# A helical minibinder against a Nonomuraea anti-sigma factor

The target is an anti-sigma regulatory factor (Ser/Thr protein kinase) from Nonomuraea: MPLRCAITADLSLLRSRLHAFALSSGFSGERANDLIIAINEAAANILEHGTGSGVLTARRDAHGIWVEIVEPGGTLTADHLPPSDPPASAVRGFGLWIIRRLCDVVTVDHPDGHPRLRVHMSDTT

The starting design is a minibinder of 66 residues: MIDVKEVIKALLSELGVDPKYIDAIADFIEERVRLSAGDDEEIALREADEYVRLYYRYYKEYYLER

The site centres on a target helix running from N33 to E48, where I36, I37 and A44 lie among the polar N40 and the acidic E41 and E48. It also takes in R15, a hydrophobic patch of F94, W97, I98 and L102 bordered by R101, and a loop from P86 to A90. The binder meets this surface with its second and third helices.

Every structure and binding outcome described here comes from prediction, not from experiment. Each design is made from the baseline, the best design so far, and is compared with it.

## The target loop and the hydrophobic patch

Design 1 changes A to E at position 24, in the binder's second helix, and owing to this mutation the complex is predicted to strengthen. Alanine has no lasting contact with the target, whereas the longer glutamate rests against the target's V91 and hydrogen bonds to its backbone. The binder's Y62 also gains a bond to the backbone of target A90, so a better hold on this loop may account for the gain. E24 is carried forward.

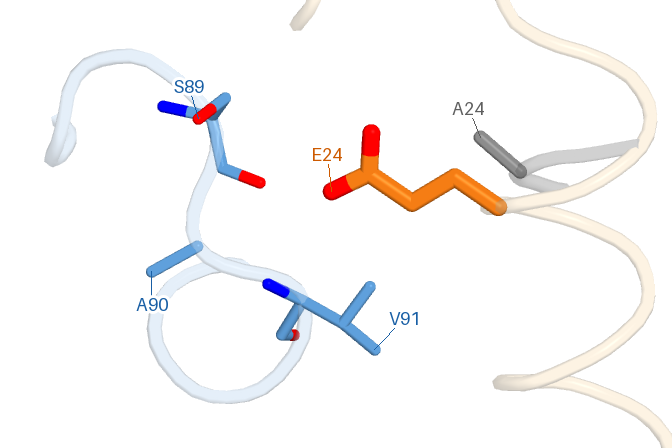
A to E at position 24 beside target S89, A90 and V91, with the old side chain in gray, the new one in orange and the target's residues in blue. Dashes in these pictures mark polar contacts in a single prediction; only those that persist from model to model count as bonds in the text.

Design 2, Y to F at position 58 in the third helix, registers as a possible gain in predicted affinity. Removing the hydroxyl costs a hydrogen bond to target D34, and the ring leaves I37, but it keeps F94 and its neighbours I98 and L102 while adding W97 and R101. A wholly nonpolar ring seems to suit this patch. The binder's E65 also forms a salt bridge with target R101, and F58 joins the baseline.

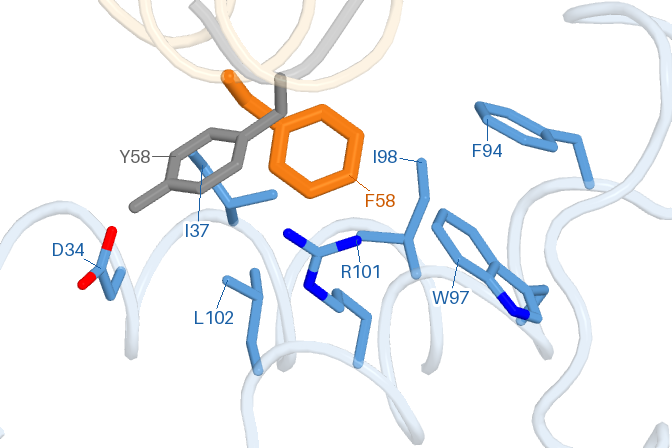
Y to F at position 58, with target D34, I37, F94, W97, I98, R101 and L102.

## The target's charged E48 and R15

Taken on its own, E to T at position 31 (design 3) appears to disfavor binding in the prediction. The glutamate, in the second helix, lies near the target's E48, so removing its charge might be expected to help. Threonine only grazes E48, however, and the binder's Y51 no longer leans on target R15. These small changes do not clearly explain the loss, and the baseline stands.

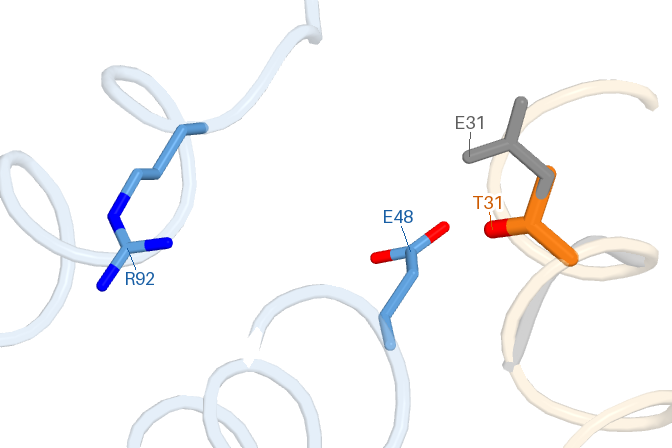
E to T at position 31, with target E48 and R92.

Design 4, E to R at position 47 in the third helix, probably impairs binding, and the predicted loss is large. The glutamate forms a salt bridge with target R15, whereas arginine sets one positive charge beside another. The pose shifts as well, with the binder's R32 and L35 both losing hold of target E48. Turning an attraction into a repulsion is the likely cause, and E47 stays.

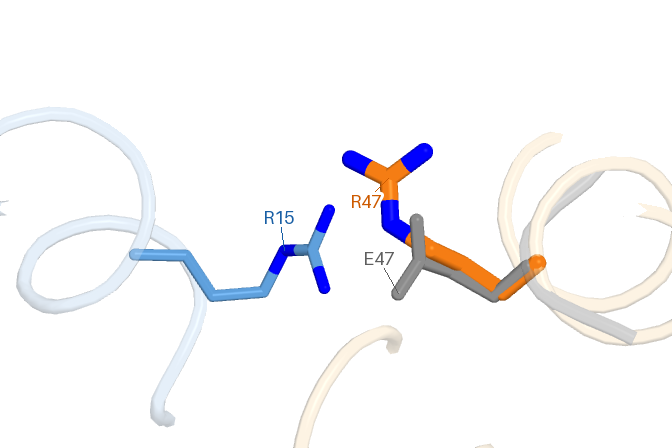
E to R at position 47 beside target R15, with the old binder laid onto the new pose.

## Between the central helix and the loop

Design 5 combines F to Y at position 28, E to R at position 31 and Y to F at position 59. Owing to these mutations, the modelled complex strengthens. Y28 keeps the old ring's contact with target F94, reaches S89, and uses its new hydroxyl to hydrogen bond to E41. R31 exchanges a like-charge pairing with target E48 for a bond to the backbone of S89, while F59 lies against target F94 as the tyrosine did. The gain cannot be assigned to any one mutation, and all three are carried forward.

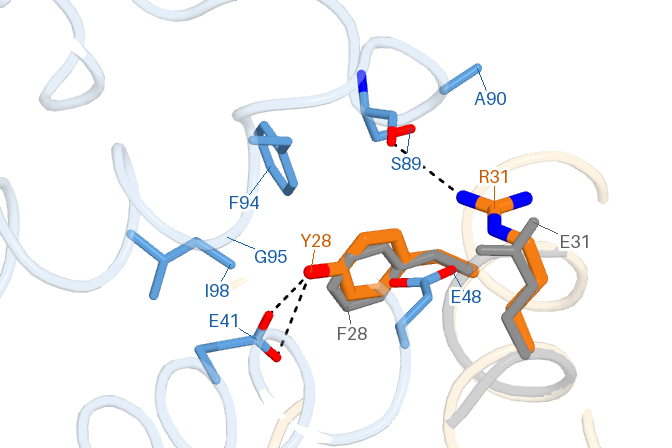
F to Y at position 28 and E to R at position 31, with target residues including E41, E48, S89 and F94.

Design 6, Y to L at position 62 near the end of the third helix, signals a possible loss of predicted affinity. Tyrosine spans the target's loop and hydrophobic patch, touching P86, F94 and W97 and hydrogen bonding to the backbone of P87. Leucine meets only P87 and A90 in the loop. Shorter and without a hydroxyl, it apparently cannot tie the two regions together, so Y62 remains.

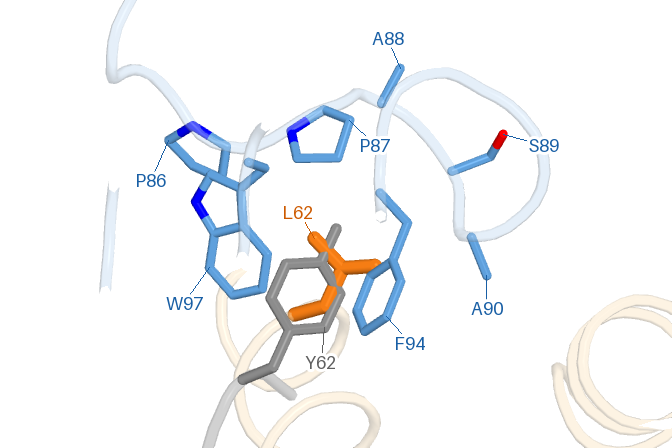
Y to L at position 62, with the target loop from P86 to A90, F94 and W97.

In isolation, R to W at position 31 (design 7) appears to work against binding in the model. Arginine bonds to the backbone of target S89, whereas tryptophan lies against E48 and hydrogen bonds there. The binder also loses the bonds from its E24 to target S89 and from its S36 to the backbone of target A9. The new contact seemingly does not repay these losses, and R31 is kept.

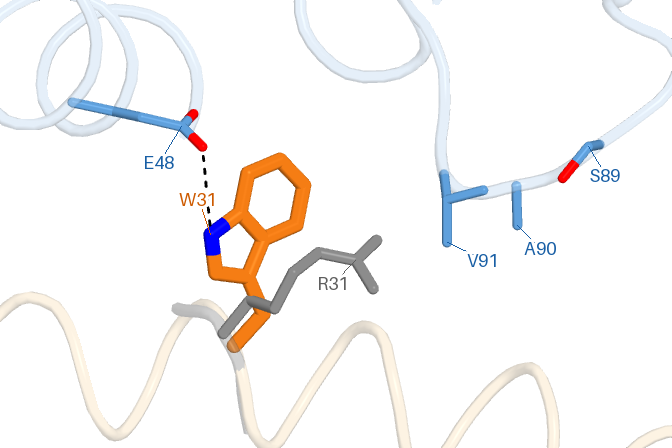
R to W at position 31, with target E48, S89, A90 and V91.

Design 8 makes three mutations: L to K at position 35, E to K at position 47 and R to V at position 66. Together they probably impair binding, by a wide predicted margin. L35, in the second helix, covers target A44, L47 and E48, of which lysine retains only E48. K47 hydrogen bonds to target S12 but replaces the salt bridge to R15 with a like charge. The binder's terminal residue 66 only brushes the target in either form. The echo of design 4 points to the charge reversal, although lost hydrophobic contact may contribute, and none of the three is adopted.

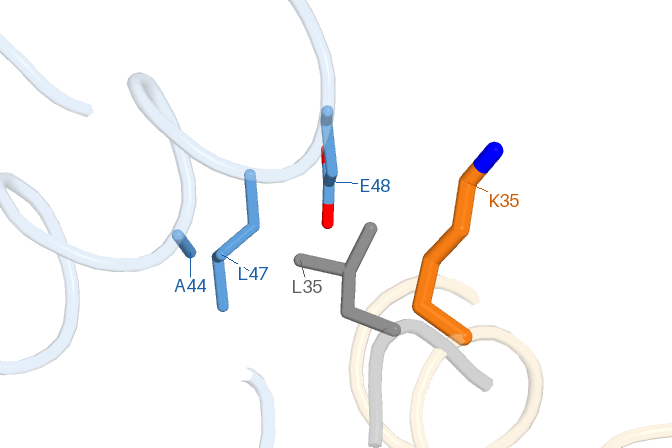
L to K at position 35, with target A44, L47 and E48.

## The central helix and the rim of the site

Design 9 brings together R to H at position 32, Y to L at position 51 and E to K at position 61. As a result, the complex is expected to strengthen. R32 had salt bridges to target E41 and E48, whereas the compact histidine sits against E41 and hydrogen bonds to it. L51 gives up the tyrosine's hydrogen bonds to target R15 and N40 and scarcely reaches either. K61 replaces a glutamate that had no stable partner and brings a positive charge near target R101.

Most of this looks unfavorable, and the contacts do not readily explain the result. The binder's Y28 does gain contact with target I98, which may reflect a closer fit. The three mutations enter the baseline together.

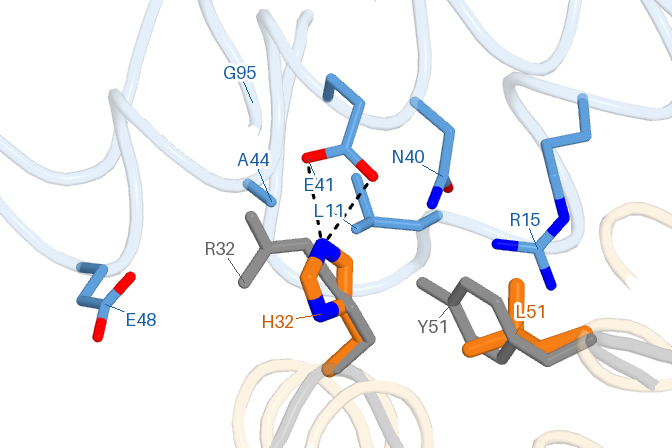
R to H at position 32 and Y to L at position 51, with target residues including R15, N40, E41 and E48.

Design 10, Y to L at position 63, reads as possibly neutral for predicted affinity. Neither side chain makes a persistent contact with the target, which plausibly explains why the exchange that was costly at neighbouring position 62 is tolerated here. The baseline keeps Y63.

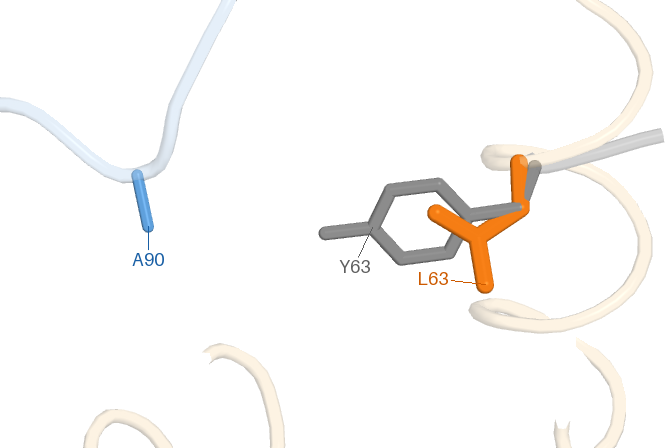
Y to L at position 63, with target A90.

Design 11 changes E to A at position 24, L to Q at position 35 and F to Y at position 58. Taken as a set, these appear to disfavor predicted binding. Alanine loses the glutamate's now faint contact with the target loop. Glutamine keeps target E48 but leaves the nonpolar A44 and L47, and the binder's S36 loses its bond to target A9. Y58 still meets target I98 and L102 and adds R101. Two of these mutations undo earlier gains and the third gives up hydrophobic contact, so any could contribute. The set is discarded.

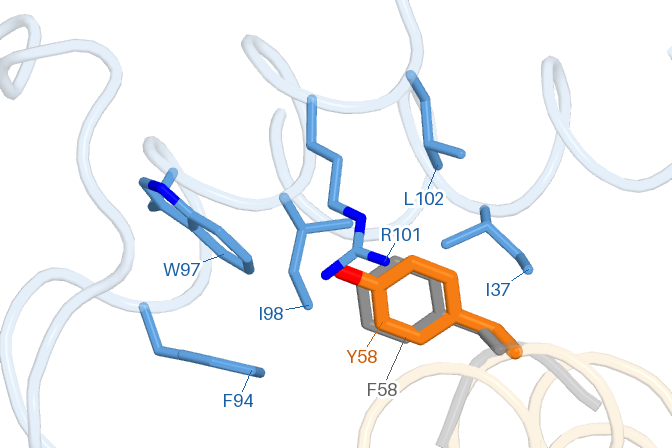
F to Y at position 58, with target I37, F94, W97, I98, R101 and L102.

## Around the target's E41 and I37

In design 12, Y to H at position 28 probably impairs binding, according to the prediction. Histidine preserves the hydrogen bond to target E41 and the contact with F94, but loses the tyrosine's close fit against E41, A90 and I98. The backbone bond from binder L54 to target N33 also disappears. The bond to E41 alone therefore seems insufficient without the larger ring, and Y28 stays.

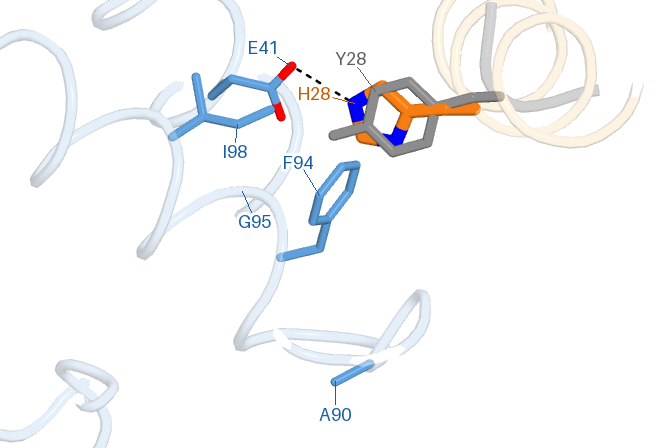
Y to H at position 28, with target E41, A90, F94, G95 and I98.

Owing to L to Q at position 54 in the third helix (design 13), the computed complex weakens. Leucine lies against target N33, I36 and I37. Glutamine keeps N33 and even adds a hydrogen bond to target R15, but lets go of both isoleucines. Covering this nonpolar surface is apparently worth more than the extra polar contact, and L54 is retained.

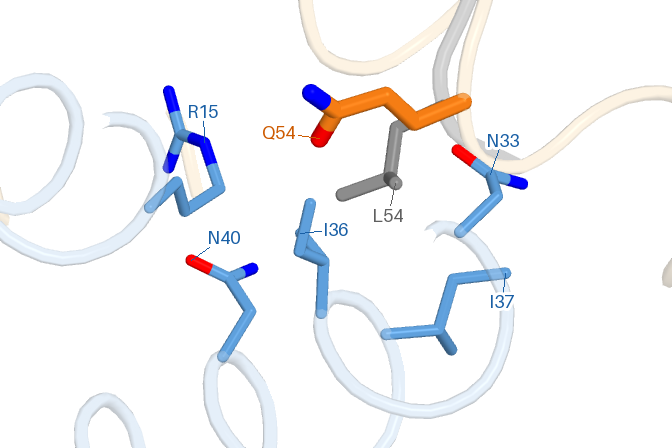
L to Q at position 54, with target R15, N33, I36, I37 and N40.

Design 14, Y to Q at the adjacent position 55, points to a possible drop in predicted affinity. Tyrosine rests on target I37 and E41 while hydrogen bonding to N40 and E41, and glutamine preserves only the bond to E41. As at position 28, a smaller polar group seems unable to replace a ring that supplies both surface and hydrogen bonding. The baseline is unchanged.

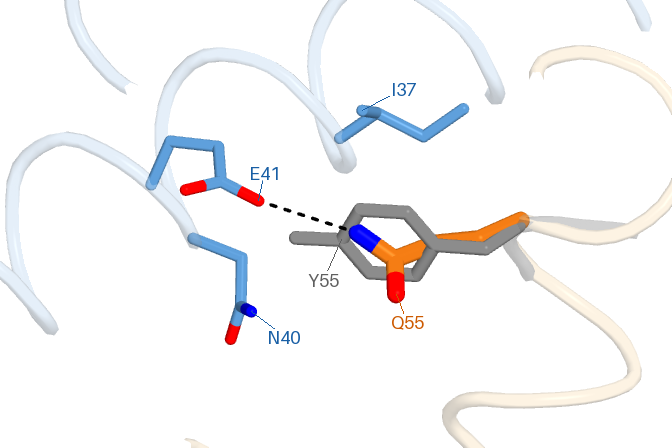
Y to Q at position 55, with target I37, N40 and E41.

## The flanks near the target's R15, R101 and E48

Design 15 introduces L to G at position 51, K to F at position 61 and Y to R at position 63. Taken together, they appear to disfavor binding strongly in the model. Glycine loses the leucine's light touch on target R15 and N40, neither F61 nor R63 engages the target consistently, and the binder's S36 gains contact with target L11. Such modest changes do not explain so large a loss. Glycine may destabilize the third helix, but its effect is not tested alone. None of these mutations is kept.

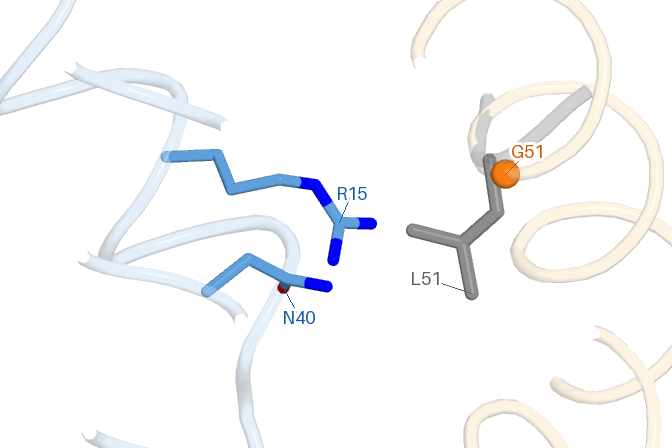
L to G at position 51, with target R15 and N40.

Design 16, with Y to F at position 28, L to E at position 35 and E to S at position 65, probably lowers affinity, as computed. F28 stays on target F94 and I98 but has no hydroxyl to offer E41. E35 bonds to the backbone of target E48, yet places a negative charge beside that acid and abandons A44 and L47. The bond from binder S36 to target A9 is lost again, and S65 forfeits the salt bridge to target R101. Each mutation has a plausible cost, but their shares cannot be separated, and the baseline holds.

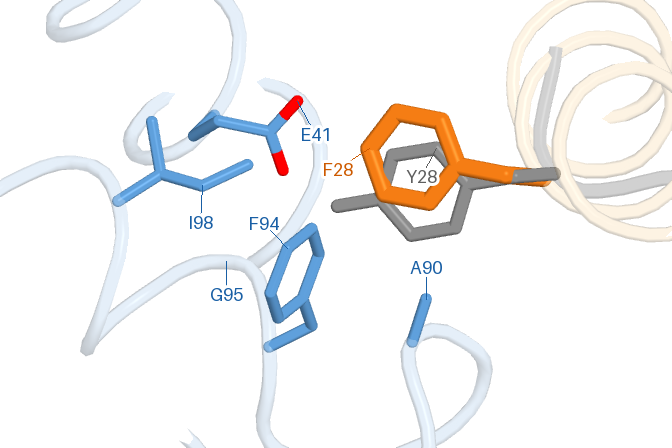
Y to F at position 28, with target E41, A90, F94, G95 and I98.

With R to N at position 31 (design 17), the complex is predicted to hold about as well as before. In this baseline the arginine no longer bonds to the target loop and only skims target E48, while asparagine finds no regular partner. There seems to be little to lose here, and R31 stays.

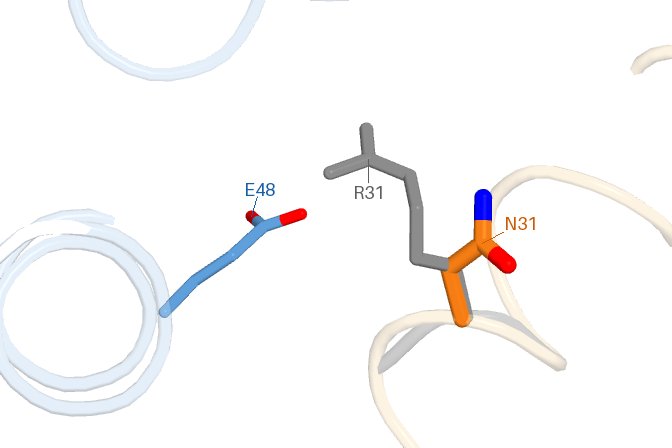
R to N at position 31, with target E48.

## The interface as a whole

The best design overall is design 9, which is predicted to bind far better than the starting design: MIDVKEVIKALLSELGVDPKYIDEIADYIERHVRLSAGDDEEIALREADELVRLYYRFFKKYYLER

It carries E24 from design 1, F58 from design 2, Y28, R31 and F59 from design 5, and H32, L51 and K61 from design 9 itself. Its interface is modelled with confidence.

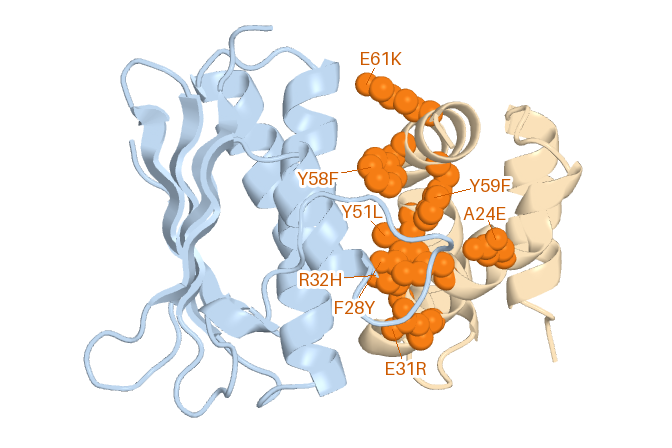
The whole final complex, with the target in pale blue, the binder in pale orange and the side chains that differ from the start as orange spheres.

The predictions favor tyrosine at binder positions 28, 55 and 62, where a ring covers nonpolar surface and a hydroxyl can reach a polar partner. Y28 and Y55 converge on target E41, as does H32, while Y62 links the target's loop to its hydrophobic patch. Nonpolar side chains supply much of the rest: F58 on target I98 and L102, F59 on target F94, L54 on target I36 and I37, and L35 on target A44 and L47. The evidence for H32, L35 and F59 comes only from combined mutations.

Around this core, the predictions favor an acid at position 47 facing target R15. The best design also pairs its E50 with that arginine and its E65 with target R101, and bonds to the target's backbone through S36 and R66. Glutamate is preferred to alanine at position 24, position 63 tolerates leucine, and position 31 accepts arginine or asparagine, although threonine and tryptophan each fare worse than their baselines. The predictions argue against a positive charge at position 47, smaller replacements for the three tyrosines and a polar residue at position 54, and, less certainly, against polar residues at position 35 and glycine within the third helix.